The target was a C4-type zinc ribbon domain-containing protein from Verrucomicrobiota.

Target sequence: MLSAQPTLLRVPSTSPEHQAVVAGLREQVPNPILAHYLRLVEQGRKGVAPVRHGVCTACHMRVPASMTGSLMKQDDLTLCENCGCYLFLPAEEMQAMLPKKPVAAAVGRKTRRTSEAAAV

Starting minibinder sequence: PNPSSRYSQNDIILLLHMISAYELAARARSRADREMLDYLLEIIEYLSRQTKNRELRREGEEVIRFVKRAR

All structures and binding effects here are model predictions, and experiments might show something different.

## Mutant 1: I19M

I19, in the binder's first helix, packed against target L25 and R26. With I19M installed, the binder was predicted to be far inferior, and the starting design remained the template. The mutant could not be placed reliably on the target. Methionine is hydrophobic too, but longer and more flexible, so the site may depend on isoleucine's compact, branched shape.

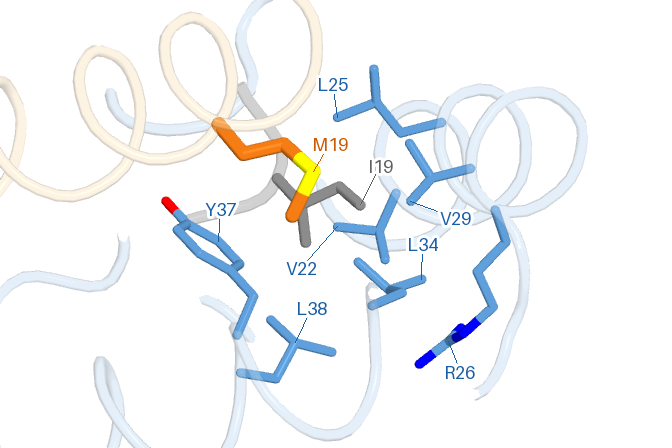
I19M beside target L25, R26 and L34, with the old side chain in gray, the new one in orange and target residues in blue. These views use one predicted model apiece and draw its polar contacts as dashes; only those that persist from model to model count as bonds in the text.

## Mutant 2: Y22H

Binder Y22, also in the first helix, lay against the helical target residues H18, V21, V22 and L25. The predicted effect of Y22H was weaker binding, and it was dropped. Histidine hydrogen-bonded to target H18 but lost touch with L25, as did binder L15. The added polar bonding apparently could not make up for poorer coverage of this largely hydrophobic patch.

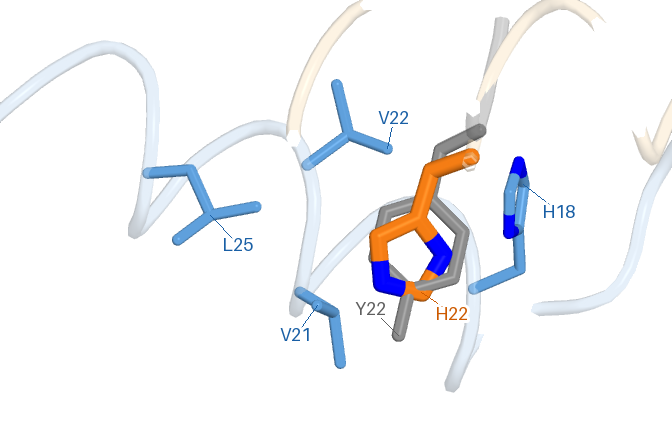
Y22H with target H18, V21, V22 and L25.

## Mutant 3: A70L

A70, in the binder's third helix, only grazed target V11. The predicted effect of A70L on affinity was beneficial, and this mutant became the template. Leucine made no lasting target contact, although the backbone of binder Y22 gained a hydrogen bond to target H18 and binder L15 left target L25. Any benefit was probably indirect, perhaps through the binder's own packing.

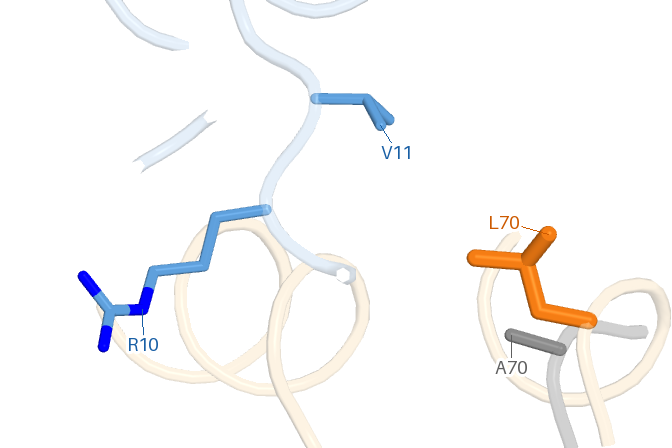
A70L near target R10 and V11.

## Mutant 4: M18R

Binder M18, in the first helix, rested on target L25. Modelled against the target, M18R showed a loss in affinity and was discarded. Arginine still reached L25, while the backbone hydrogen bond from binder Y22 disappeared. A charged side chain may be a poorer partner for leucine than the nonpolar methionine.

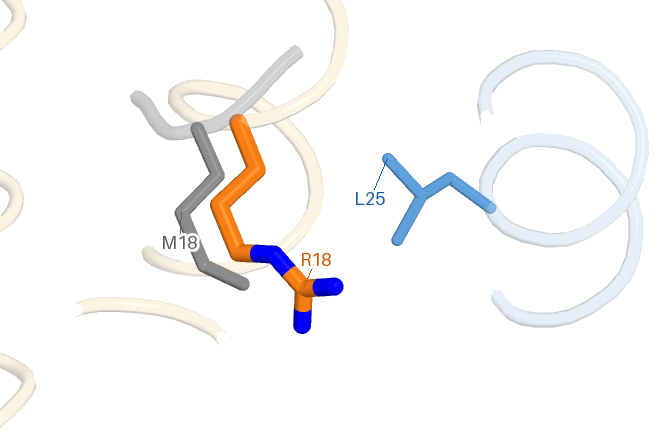
M18R next to target L25.

## Mutant 5: Y22F

In the template, binder Y22 covered target H18, V21, V22 and L25, with its backbone bonded to H18. Y22F was predicted to be affinity-reducing, so tyrosine stayed. Phenylalanine kept the packing partners, but the backbone bond was lost and binder E23 slipped off target V22. Since that bond did not involve the hydroxyl, the contacts leave it unclear why removing the hydroxyl mattered.

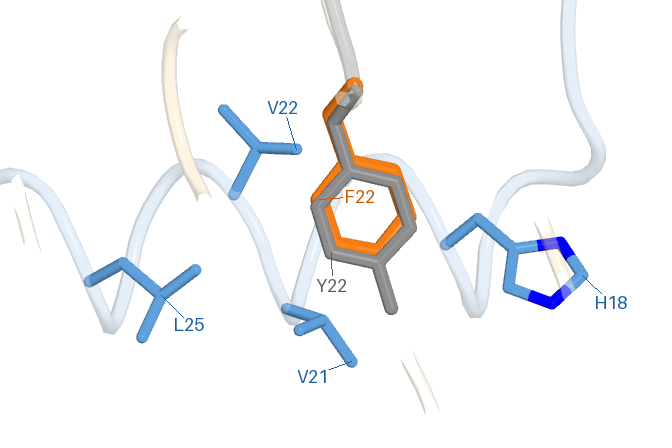
Y22F against target H18, V21, V22 and L25.

## Mutant 6: R27F

R27, in a binder loop, had no persistent contact with the target. With R27F in place, the binder was expected to be inferior, and the template was unchanged. Phenylalanine found no steady partner either, so the contacts offer no explanation. In general, an exposed aromatic ring gains little without a surface to lie against.

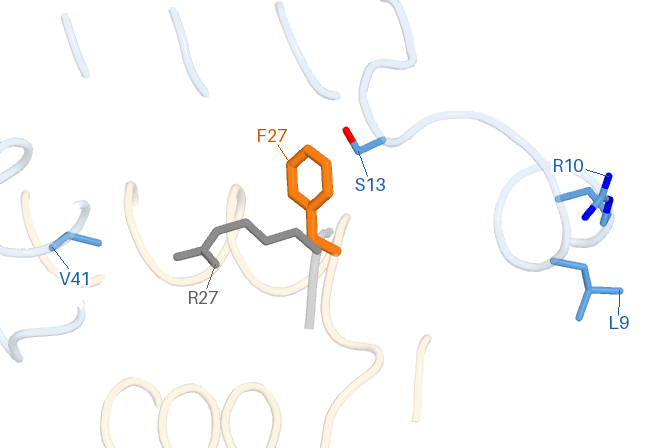
R27F with target L9, R10, S13 and V41.

## Mutant 7: R29Q + L47M

Binder R29, in a loop, brushed target L8, while L47 in the second helix packed on the target's strand residue F88. The expected effect of R29Q + L47M was weaker binding, and neither mutation was kept. Neither new side chain held a target contact, and binder Y46 also came away from F88. Uncovering that aromatic ring is a plausible cause, though the two mutations were not tested separately.

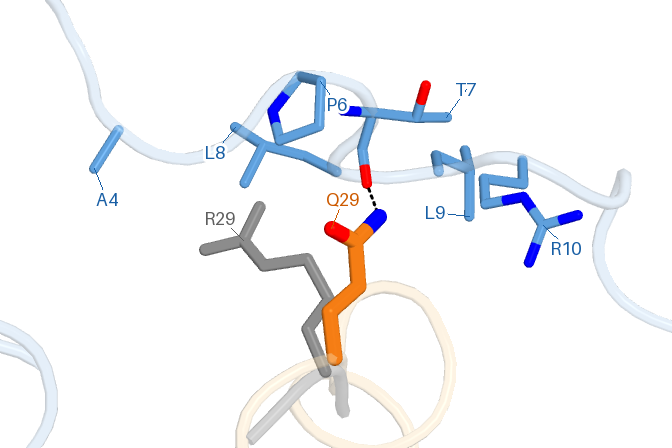
R29Q near target T7, L8, L9 and R10.

## Mutant 8: Y22N

Y22N replaced the binder ring that lay over target H18, V21, V22 and L25 with a small amide. The computed effect on affinity was strongly detrimental, and the mutant was set aside. No dependable binding arrangement emerged. Together with the histidine and phenylalanine mutants, this suggested that a large aromatic ring mattered most here, with tyrosine the best fit among those tried.

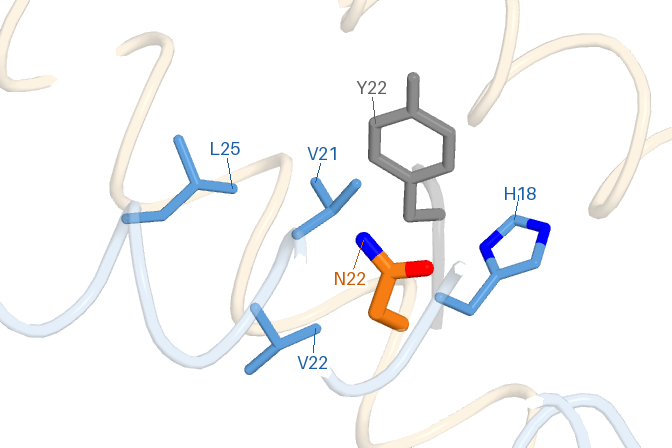
Y22N with target H18, V21, V22 and L25.

## Mutant 9: A26L

A26, in a binder loop, made only marginal contact with target V11 and H18. A26L came out with a predicted loss in affinity and was not retained. Leucine packed on target T14 and H18, but binder S20 lost its packing on target Y37, and binder Y39 lost both its K46 contact and its hydrogen bond to the V48 backbone. The added bulk may have nudged the binder away from more valuable contacts.

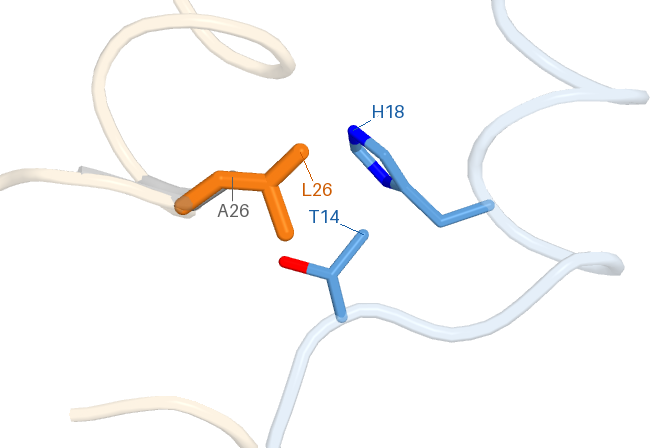
A26L beside target T14 and H18, with the old binder laid onto the new pose.

## Mutant 10: L16R + M36D

L16, in the binder's first helix, nestled among target V29, I33, L34, Y37, V48 and Y86, while M36 in the second helix touched target K46. L16R + M36D was predicted to be sharply affinity-reducing, and both mutations were dropped. The complex could not be modelled with confidence. Burying arginine in a hydrophobic pocket is the likelier culprit, since aspartate could in principle pair with K46, but neither was tried alone.

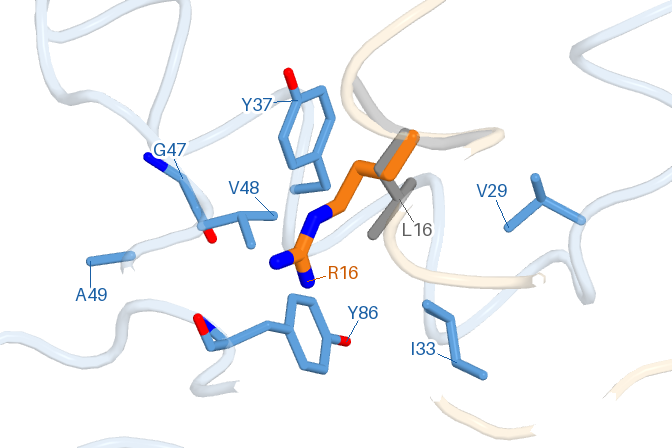
L16R among target V29, I33, Y37, V48 and Y86, with the mutant laid onto the earlier design's pose.

## Mutant 11: Y7F

Y7, in the loop before the binder's first helix, packed on target Q28 and hydrogen-bonded to it. With Y7F installed, the binder was predicted to be roughly equivalent, so the template stood. Phenylalanine kept the packing without the bond, and binder Q9 gained a hydrogen bond to the target L87 backbone. The Q28 bond therefore seemed dispensable or offset. Binder Y22 also lost its backbone bond here, which argues against that loss alone explaining earlier setbacks.

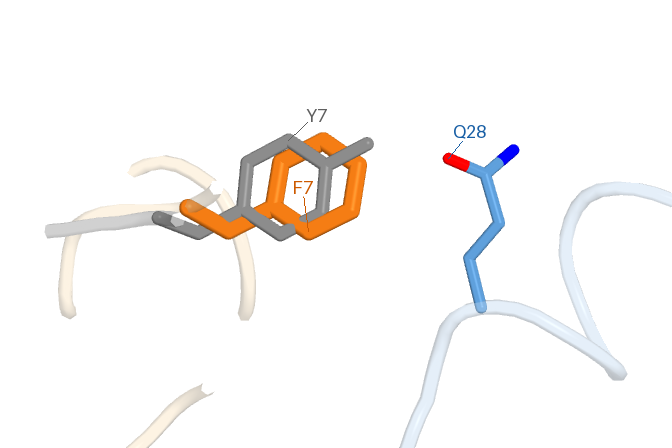
Y7F beside target Q28.

## Mutant 12: H17F + I43M

Binder H17 in the first helix touched target V48, and I43 in the second touched F88, both on target strands. The predicted effect of H17F + I43M was stronger binding, and the pair entered the template. Each new side chain kept the same partner. Phenylalanine may suit valine better than the more polar histidine did, and methionine may mould itself to the F88 ring, but the credit cannot be divided.

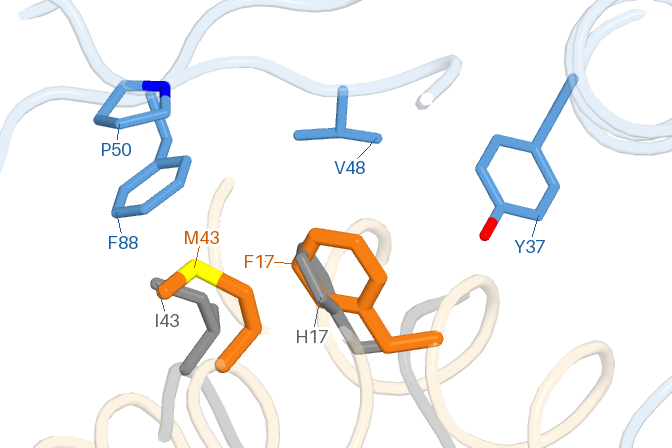
H17F + I43M with target Y37, V48, P50 and F88.

## Mutant 13: I13M

I13, in the binder's first helix, packed on target V48, L77 and F88. The expected effect of I13M on affinity was beneficial, and it was carried forward. Methionine kept V48 and L77 and reached Y86 in place of F88, while binder I12 lost target L77. A longer, flexible chain probably fitted this hollow better, although the same exchange had fared badly at binder position 19.

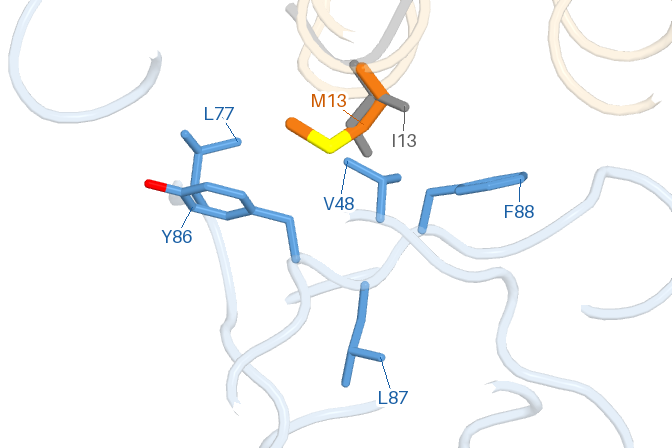
I13M among target V48, L77, Y86, L87 and F88.

## Mutant 14: Q9P + A26P

Q9, early in the binder's first helix, packed on target loop residues Q74, D76 and L77 and hydrogen-bonded to the Q74 and D76 backbones. Binder A26 touched target S13. Q9P + A26P gave a predicted gain in affinity and became the template.

P9 kept the packing without the hydrogen bonds, and P26 only skimmed target S13 and H18. Binder I12 regained target L77, and binder M13 reached target L87. Proline restricts the backbone and often suits helix starts and turns, so stiffening may have helped, though either mutation could be responsible.

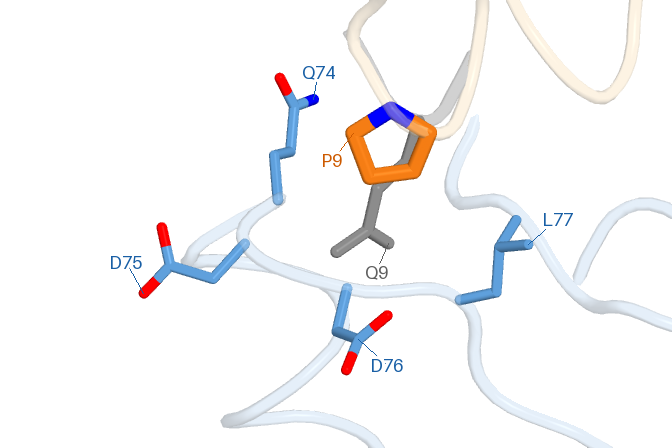
Q9P against target Q74, D75, D76 and L77.

## Mutant 15: L16F + F66T

Binder L16 filled the pocket lined by target V29, I33, L34, Y37 and Y86, and F66 in the third helix leaned on target H18. L16F + F66T was computed to be affinity-reducing and was not adopted. F16 traded target V29 for V48, T66 held no contact, and binder L47 lost target F88. Crowding in the pocket, the missing ring beside H18, or both could account for this.

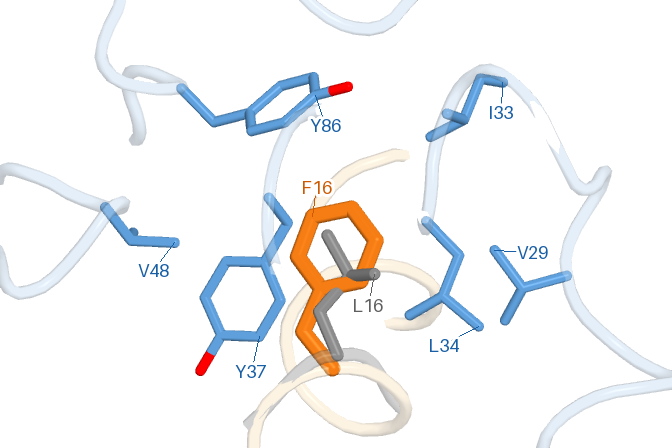
L16F among target V29, I33, L34, Y37, V48 and Y86.

## Mutant 16: I12T + Y39L

Binder I12 in the first helix packed on target L77, while Y39 in the second lay against target K46 and hydrogen-bonded to the V48 backbone. With I12T + Y39L installed, the binder was predicted to be inferior, and the template was kept. The binder shifted, with T12 touching target I33 and L77, L39 moving to target R52 and T57, and M13 leaving target V48 and L87. Leucine cannot make tyrosine's side-chain hydrogen bond, so an anchor may have been lost, but the more polar T12 could also have contributed.

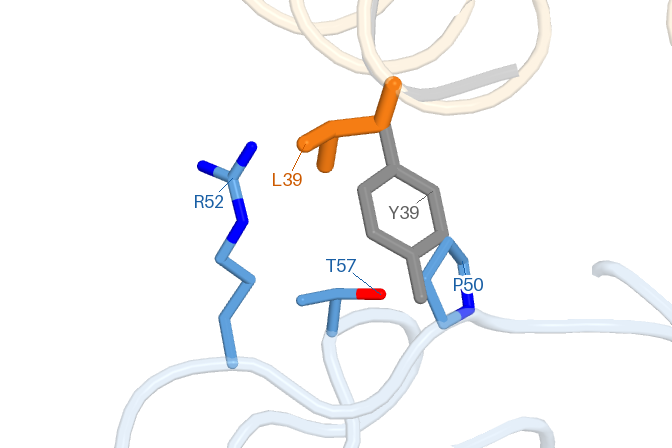
Y39L with target P50, R52 and T57, with the old binder laid onto the new pose.

## What this target wants

The best design was mutant 14, which carried Q9P + I13M + H17F + A26P + I43M + A70L and was predicted to bind far better than the starting design.

Final sequence: PNPSSRYSPNDIMLLLFMISAYELAPRARSRADREMLDYLLEMIEYLSRQTKNRELRREGEEVIRFVKRLR

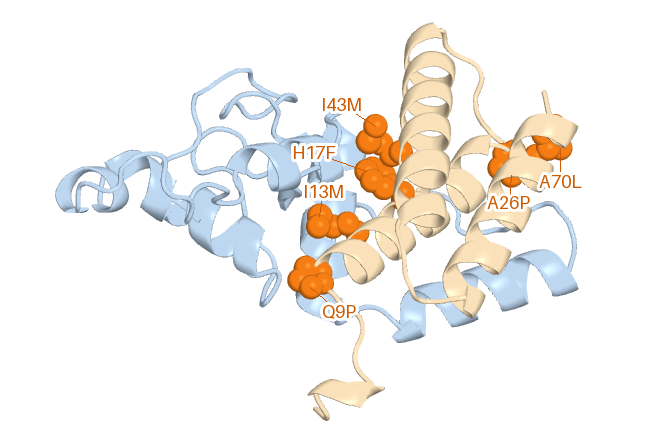
The whole final complex, with the target in pale blue, the binder in pale orange and the side chains that differ from the start as orange spheres.

The predictions favored a largely hydrophobic interface led by the binder's first helix. Against the target's helices, they preferred leucine at binder position 16 in the pocket around L34 and Y37, methionine at 18 and isoleucine at 19 beside L25, and tyrosine at 22 over H18, V21 and V22. Against the target's strands, they favored methionine at 13 and the combination of F17 and M43, on V48 and F88 respectively. Binder Y39, L47 and F66 appeared worth keeping, though each was changed only alongside another mutation.

The binder's polar links from S20 to target Y37, E23 to target R26, and Y46 to target A91 and E92 were present in the final model but never tested directly. Binder position 7 accepted either tyrosine or phenylalanine. At the margins, the predictions favored L70 and the proline pair at 9 and 26.

They disfavored charges facing hydrophobic patches, a smaller or more polar residue at binder position 22, methionine at 19, and bulky hydrophobic residues at loop positions 26 and 27. A new contact was not enough in itself, especially when established ones elsewhere were lost.